# Minibinder mutations against a YdhG-like protein

The target was a YdhG-like domain-containing protein from Aerococcaceae, and the sequence used may represent a single domain of it. Its binding site combined strands and loops, with aromatic and other nonpolar side chains lying among lysines and arginines.

Target sequence: MSQKFKPTGQAVEAYIESLASKKKQEESRVLVKLFEEVSSYPAKIWYPGIIGFGQYNYQTPAGREGVSTLVAFAPRQARFALYLAEDFPERAELLAQLGKHKQGKMCIYVNKLADIRLDILKQMIQASLEYTVQKNNLSL

Starting minibinder, 78 residues: DEVEEAVKELKSLSKKQFAKFIKIVEPGADNPEEIAKFMKNDEDEMIALVIFLFMIYGDEFSKENGEFYKIIKKVKNQ

Here is the predicted structure of the unmutated complex.
């Protein structure tokens, strides 16, 4: 169930090449480079088709254990889903500067990279990663 | 599989019902109708939604007859 959310072992380039759109492939490679640079973690494919950076263990209040990725994105059919922490302090301020997006609680949706400022996205990735490390008392 | 069961329930919703579901679980979401439209056409988006909802809200949300299923029942009855 939640145990499926983990690295699949699929090669990242093979996953990117499987995307139907050449533009989606190109933009995914840009995002992989950006996320790797900011996070200092290599990209890995997580179920379902999420490109994640870093990994940490967590425990629910009920004592269930699991793993998650520190920051991630997913190239979806209609857009990119950016999986960043939902509550890092800078989130609202940076989203206001990001450019065209739609926010949900769990992720930020971006139609194409031309719609957003990548320098702002870099700041969001860094802030989200630092927040997750601090919140979970990780030794990274 | 809790995630498979939950995704099956989401697939059974109309686009209108799914948008209502999104409004409840993501109250700050921009344009829930558009989010629902895209998710209905991309199963991996629905799976990811369920995984993160279950991770964020925990076992009382995800369990049999938990909050997830109560919300599903609620939006089906509207």
């Amino acid at each position: 169930m939640s145990q499926k959310f983990k690295p699949t072992g699929q090669a990242v380039e093979a996953y990117i090449e499987s995307l139907a759109s050449k533009k989606k492939q190109e933009e995914s490679r840009v995002l992989v480079k950006l996320f790797e640079e900011v996070s200092s973690y290599p990209a890995k494919i997580w179920y379902p088709g999420i490109i994640g950076f870093g990994q940490y263990n967590y425990q629910t209040p009920a004592g269930r254990e699991g793993v998650s990725t520190l920051v991630a994105f997913a190239p979806r059919q209609a857009r990119f889903a950016l999986y960043l922490a939902e509550d890092f302090p800078e989130r609202a301020e940076l989203l206001a500067q990001l450019g065209k997006h739609k926010q949900g609680k769990m992720c930020i949706y971006v139609n194409k990279l031309a719609d957003i400022r990548l320098d702002i996205l870099k700041q969001m990735i860094q802030a989200s990663l630092e927040y997750t490390v601090q919140k979970n008392n990780l030794s990274l | 599989d809790e995630v498979e069961e939950a995704v099956k329930e989401l697939k059974s919703l109309s686009k209108k019902q799914f948008a209502k579901f999104i409004k409840i679980v993501e109250p700050g979401a921009d344009n829930p109708e558009e989010i629902a439209k895209f998710m209905k056409n991309d199963e991996d988006e629905m799976i990811a939604l369920v995984i993160f909802l279950f991770m964020i809200y925990g076992d009382e949300f995800s369990k049999e007859n938990g909050e997830f299923y109560k919300i599903i029942k609620k939006v089906k009855n509207q």

Every structure here was modelled, and every gain, loss or lack of effect is a computational estimate, with no measurement behind it.

In the starting model, the binder's fourth helix lay across target Phe5, Tyr47, Pro48, Ile50, Tyr83 and Met106. Its first helix met the target's N-terminus, while its third helix and the preceding loop reached the region from target Lys102 to Tyr109. A script chose the mutations, all in the binder. Each mutant was made from and compared with the best design up to that point, called the reference.

## Asp30Ser

Asp30Ser left predicted binding about the same, and the starting design remained the reference. In this binder loop, serine kept the aspartate's contact with target Lys102 and its hydrogen bonds to the backbone of target Gln103. Binder Asn31 also came against Lys102. A small polar residue apparently sufficed, perhaps because part of the bonding ran from backbone to backbone.

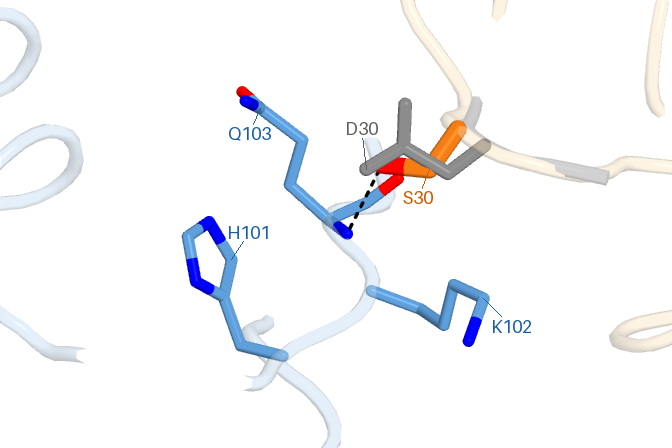
Asp30Ser beside target His101, Lys102 and Gln103, with the old side chain in gray, the new one in orange and target residues in blue. These views use one predicted model apiece and draw its polar contacts as dashes; some don't hold up in repeat predictions, and the text doesn't count them.

## Asp44Asn

The calculation was essentially indifferent to Asp44Asn, which was not kept. At the start of the fourth helix, both side chains rested against target Pro48, a contact that needs no charge. Binder Asp59 gained packing against target Arg64, without evident benefit.

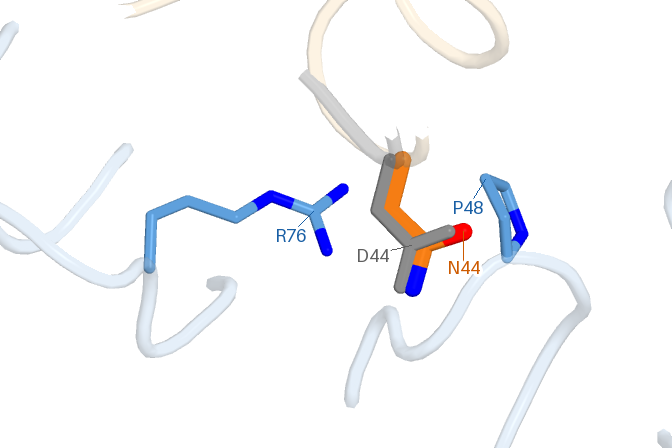
Asp44Asn with target Pro48 and Arg76.

## Glu4Ile

Glu4Ile was predicted to weaken binding greatly and was dropped. The glutamate, in the first helix, had formed a salt bridge with target Lys4. Isoleucine made no lasting contact with the target, and the binder took up a different pose, suggesting that the charge pair had helped to position it.

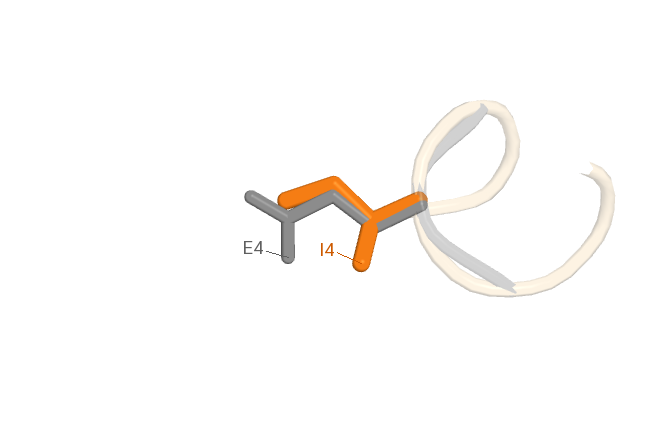
Glu4Ile, with the old binder laid onto the new pose and no target residue near enough to draw.

## Ile56Trp

Predicted binding was little changed by Ile56Trp, so isoleucine stayed. Near the end of the fourth helix, it touched target Glu86 and Met106, and the larger indole reached Asp87 and Lys105 as well. Binder Asp59 gained contact with target Arg64, while binder Met55 lost target Ser68. There seemed to be room for bulk here, but no net reward for it.

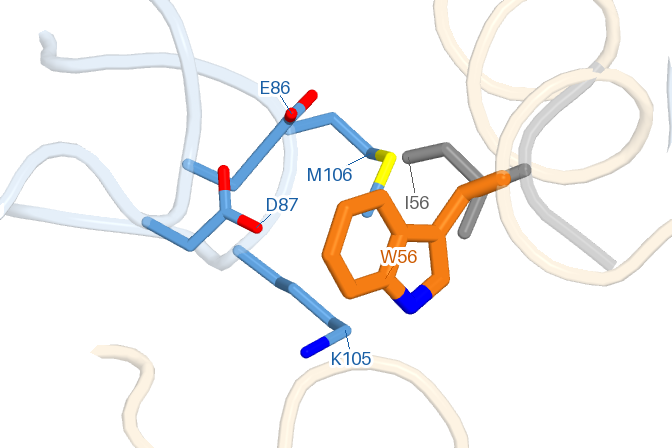
Ile56Trp among target Glu86, Asp87, Lys105 and Met106.

## Met55Phe

Met55Phe was strongly disfavored by the calculation and was discarded. The methionine, on the fourth helix, had fitted against target Phe5, Tyr58 and Ser68. With phenylalanine, the binder could not be placed reliably. A flexible chain may have suited this space in a way that a broad, rigid ring could not.

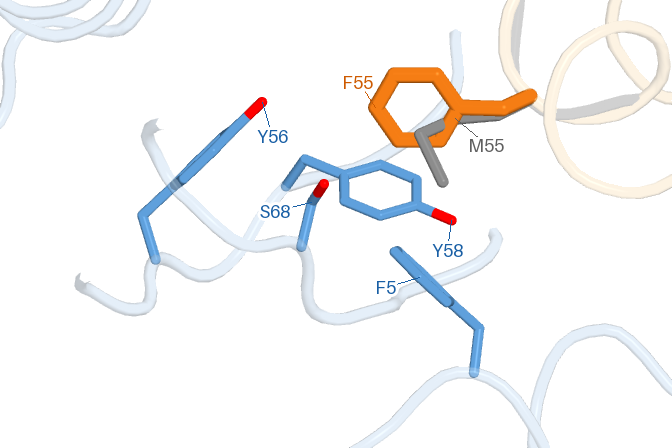
Met55Phe laid onto the earlier design's pose, with target Phe5, Tyr56, Tyr58 and Ser68.

## Leu49Tyr

Leu49Tyr was predicted to strengthen binding, and this mutant became the reference. Like the leucine, the tyrosine lay against target Met106 from the fourth helix. The new contacts arose elsewhere: the backbone of binder Asp44 hydrogen-bonded to target Arg76, and binder Asp59 met target Thr60. Aromatic rings pair well with methionine, and this one may also have adjusted how the helix sat.

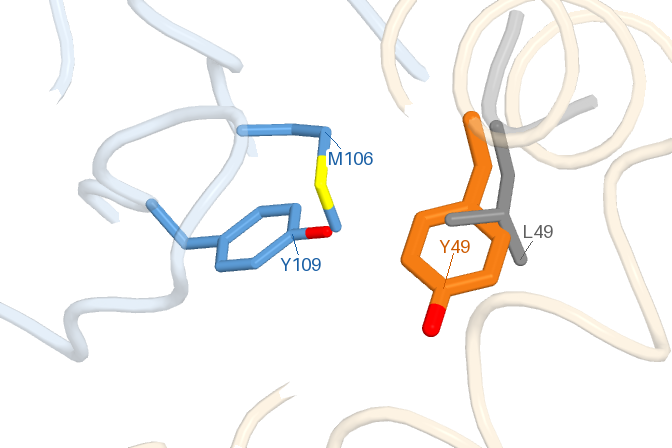
Leu49Tyr with target Met106 and Tyr109.

## Asp44Asn revisited

On the new reference, Asp44Asn again made no real difference to predicted binding and was left out. Asparagine preserved the contact with target Pro48 and the hydrogen bond to target Arg76. That bond used the binder's backbone, which probably explains why the side-chain charge was dispensable.

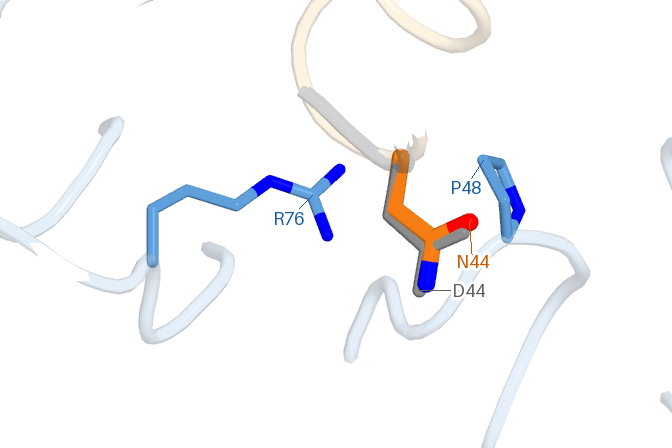
Asp44Asn in the Tyr49 design, with target Pro48 and Arg76.

## Phe52Met

Phe52Met was roughly level with the reference by the score and was not adopted. From the middle of the fourth helix, phenylalanine reached a nonpolar patch formed by target Phe5, Ile50, Tyr83 and Met106. Methionine lost Ile50 but held the others, so the patch appeared to accept a sizeable hydrophobic side chain without requiring a ring.

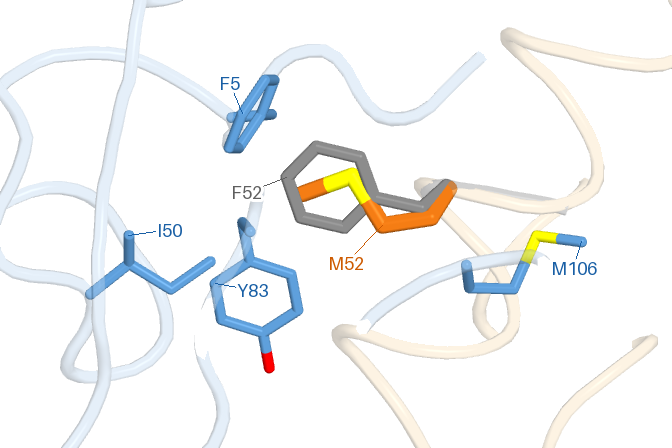
Phe52Met against target Phe5, Ile50, Tyr83 and Met106.

## Glu45Lys

With Glu45Lys, predicted binding was far weaker, and the mutation was rejected. Early in the fourth helix, the glutamate had leaned on target Arg76 and formed a salt bridge with Arg79. The lysine mutant had no dependable pose. It gave up the acidic partner of Arg79, and a positive charge among the arginines probably added repulsion.

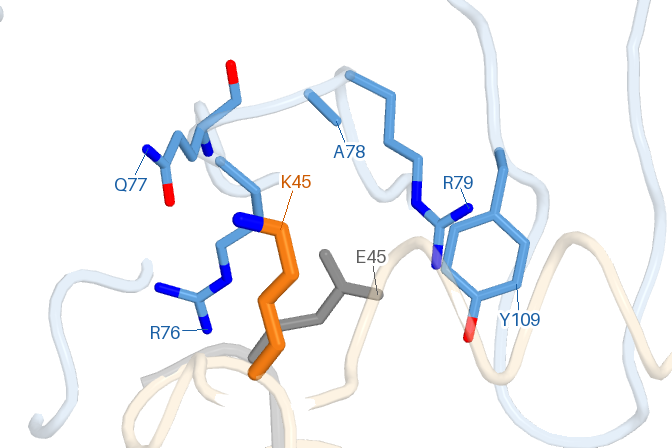
Glu45Lys laid onto the earlier design's pose, with target Arg76, Gln77, Ala78, Arg79 and Tyr109.

## Glu2Ala

The Glu2Ala mutant was predicted to bind much worse and was set aside. In the current reference, this first-helix glutamate touched target Met1, hydrogen-bonded to its backbone and formed a salt bridge with target Arg64. An alanine side chain could supply neither polar interaction, which may be why the model found no convincing placement for the binder.

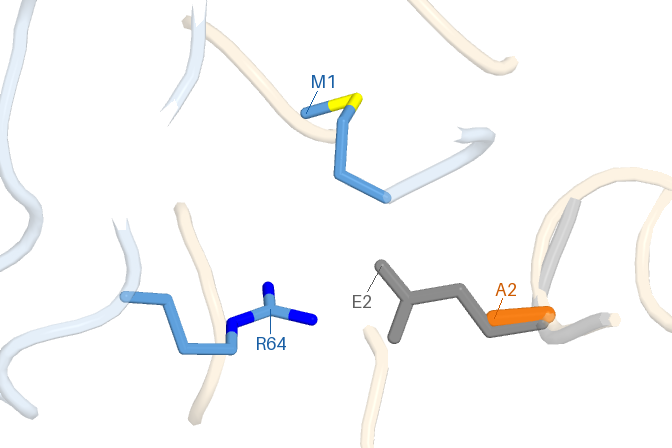
Glu2Ala laid onto the earlier design's pose, with target Met1 and Arg64.

## Asp42Gln

Asp42Gln was far inferior by the score, so aspartate was retained. In the loop before the fourth helix, it had hydrogen-bonded to the backbone of target Gln77. The mutant's pose was uncertain. Glutamine can form hydrogen bonds too, but it is longer and neutral, and either difference could have mattered beside this basic part of the target.

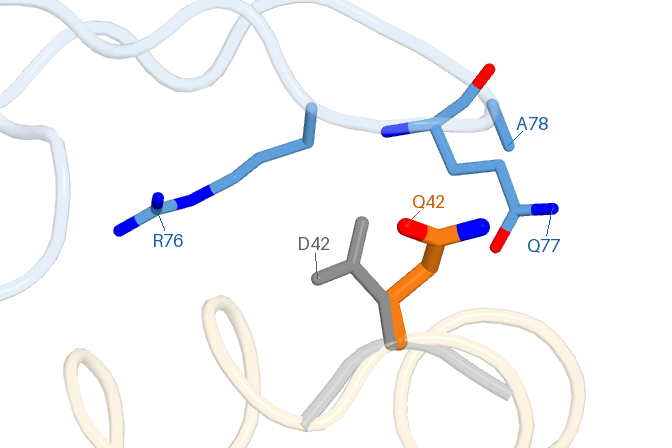
Asp42Gln laid onto the earlier design's pose, with target Arg76, Gln77 and Ala78.

## Glu45His

The calculation heavily disfavored Glu45His, and the reference stood. No reliable pose replaced the one in which glutamate met target Arg76 and Arg79. Histidine is mostly uncharged at neutral pH, so losing the acid seemed costly even without introducing a full positive charge.

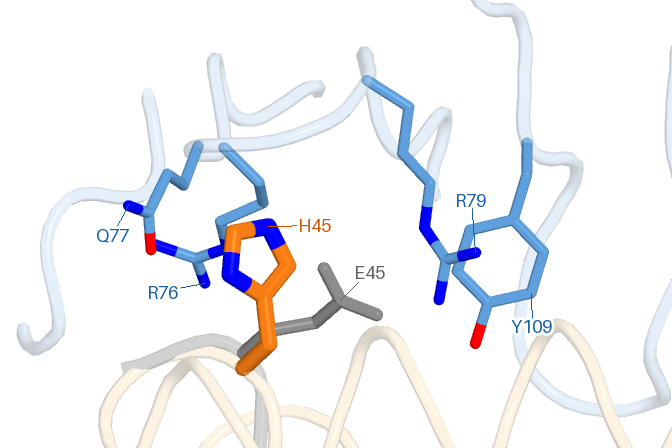
Glu45His laid onto the earlier design's pose, with target Arg76, Gln77, Arg79 and Tyr109.

## Glu4Asp

Glu4Asp was about neutral for predicted binding and was not carried forward. The shorter acid still made the salt bridge to target Lys4, although binder Val3 lost touch with target Met1. Together with the earlier isoleucine mutant, this suggested that charge mattered more here than exact length.

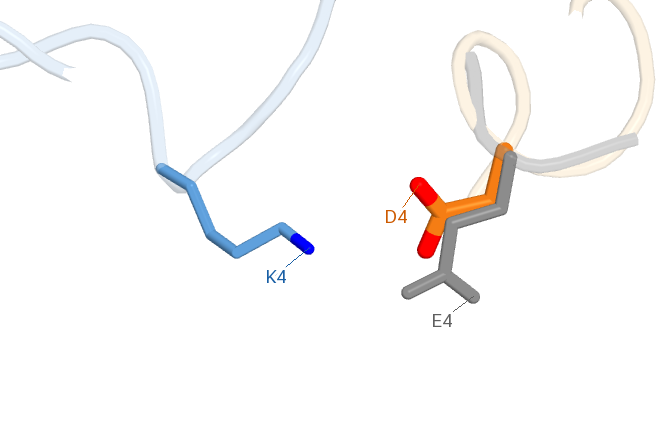
Glu4Asp with target Lys4.

## Ala29Tyr

The Ala29Tyr mutant was predicted to bind worse and was not kept. This loop alanine had only grazed target Gln103 and Gly104. Tyrosine merely brushed target Lys105, and the binder shifted to another pose. The ring may have been hard to accommodate where the loops approached, though such faint contacts did not establish a cause.

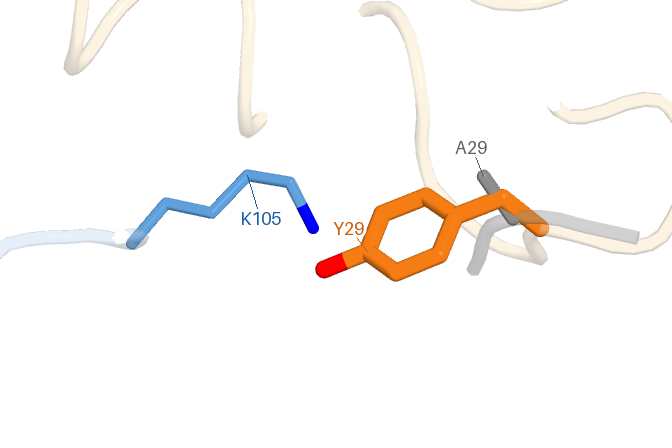
Ala29Tyr near target Lys105, with the old binder laid onto the new pose.

## Glu45Ile

Predicted binding became much weaker with Glu45Ile, which was also discarded. Isoleucine offered a hydrocarbon surface that might have lain along target Arg76, but nothing to pair with the charge of Arg79. The binder again lacked a trustworthy pose, consistent with a need for the carboxylate.

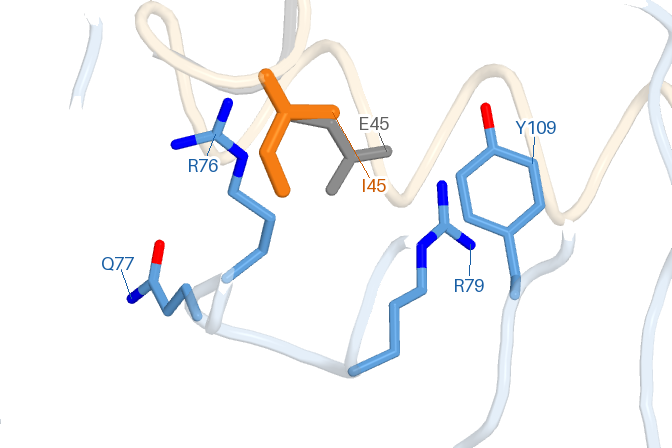
Glu45Ile laid onto the earlier design's pose, with target Arg76, Gln77, Arg79 and Tyr109.

## Glu2His

Glu2His was predicted to weaken binding sharply, and glutamate stayed. Histidine held no stable target contact in place of those with Met1 and Arg64. Binder Val3 also lost target Met1, and binder Glu4 lost its salt bridge to target Lys4. The acid at position 2 therefore seemed to secure its neighbors on the first helix too.

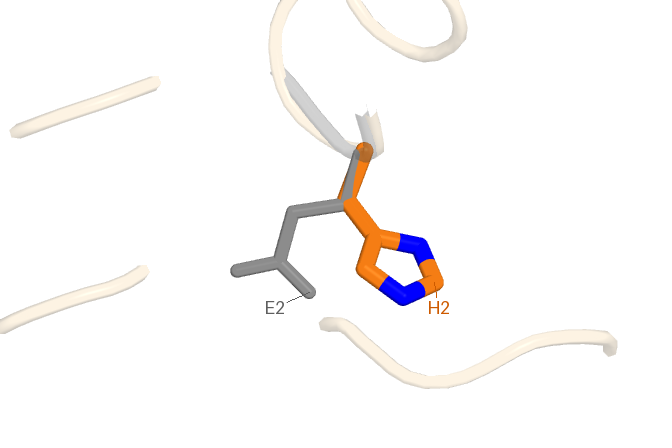
Glu2His, with the old binder laid onto the new pose and no target residue within drawing range.

## Glu2Lys

By the score, Glu2Lys was greatly inferior, leaving the reference unchanged. Lysine did not engage the target consistently, and the binder sat in a different pose. Repulsion from target Arg64 was plausible, but the alanine and histidine results pointed to loss of the glutamate's interactions as the shared cause.

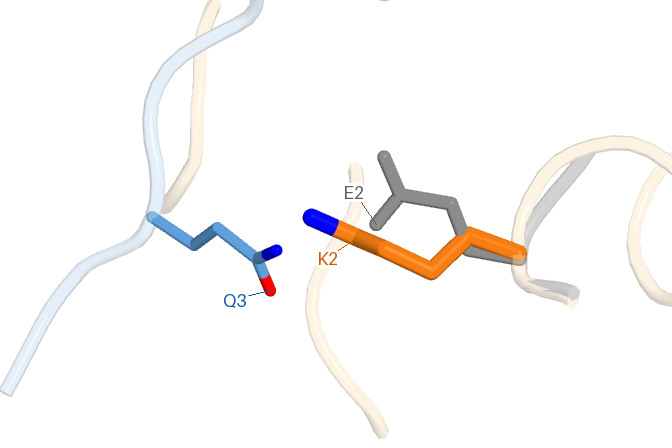
Glu2Lys near target Gln3, with the old binder laid onto the new pose.

## Glu45Tyr

The Glu45Tyr mutant was predicted to bind far worse and was dropped. Tyrosine can stack against arginine, but it could not reproduce the salt bridge to target Arg79, and the binder's placement was unresolved. Bulk may have contributed, although the missing negative charge was common to every replacement tried here.

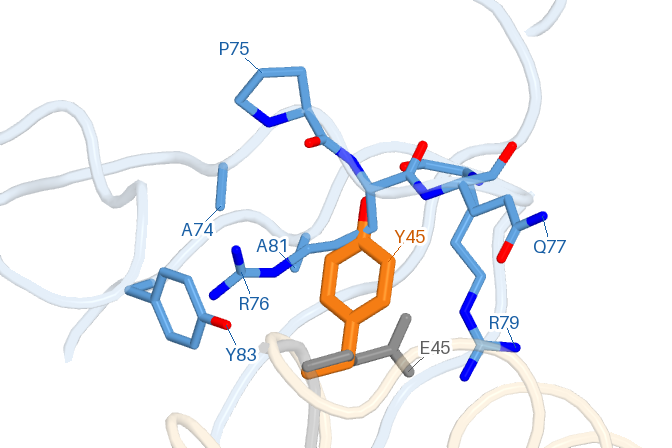
Glu45Tyr laid onto the earlier design's pose, with target residues including Arg76, Gln77, Arg79 and Tyr83.

## Glu26Asp

Glu26Asp was favored by the calculation and became the reference. In the loop before the third helix, both acids lay against target Gly104, Lys105 and Met106 and hydrogen-bonded to the backbone of Lys105. Elsewhere, binder Met55 lost contact with target Phe5. The contacts did not explain the gain, though a shorter, less mobile side chain may have made the same hydrogen bond at less cost in flexibility.

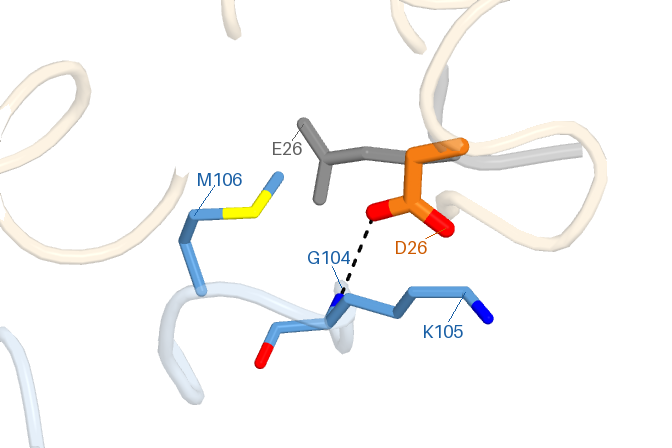
Glu26Asp with target Gly104, Lys105 and Met106.

## The resulting design

The best design overall was Glu26Asp/Leu49Tyr. Its predicted binding was much stronger than that of the starting design, and its interface was modelled with confidence.

Final sequence: DEVEEAVKELKSLSKKQFAKFIKIVDPGADNPEEIAKFMKNDEDEMIAYVIFLFMIYGDEFSKENGEFYKIIKKVKNQ

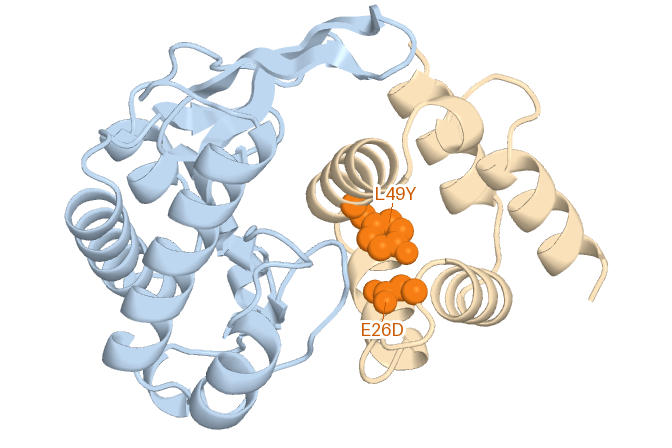
The whole final complex, with the target in pale blue, the binder in pale orange and the side chains that differ from the start as orange spheres.

## What the predictions favored at this site

The predictions favored a nonpolar fourth helix flanked by well-placed acids. Binder Glu2, facing target Met1 and Arg64, and binder Glu45, beside target Arg76 and Arg79, tolerated none of the neutral or basic replacements tried. The Glu45 salt bridge was absent from the final model, however, where the residue lay against target Arg76 and Tyr109, so its value may not rest on that pair alone. Binder position 4 accepted either acid opposite target Lys4. Along the target's backbone, aspartate was preferred to glutamate at binder position 26 and to glutamine at position 42.

On the fourth helix, the calculation preferred tyrosine to leucine at position 49, against target Met106, and flexible methionine to phenylalanine at position 55. Position 52 took phenylalanine or methionine on the nonpolar patch, and position 56 took isoleucine or tryptophan. Binder positions 30 and 44, which used backbone hydrogen bonds, could exchange aspartate for serine and asparagine, respectively.

The changes to avoid, according to the predictions, were removing the acid at binder position 2, 4, 42 or 45, and placing a bulky ring at position 29 or 55.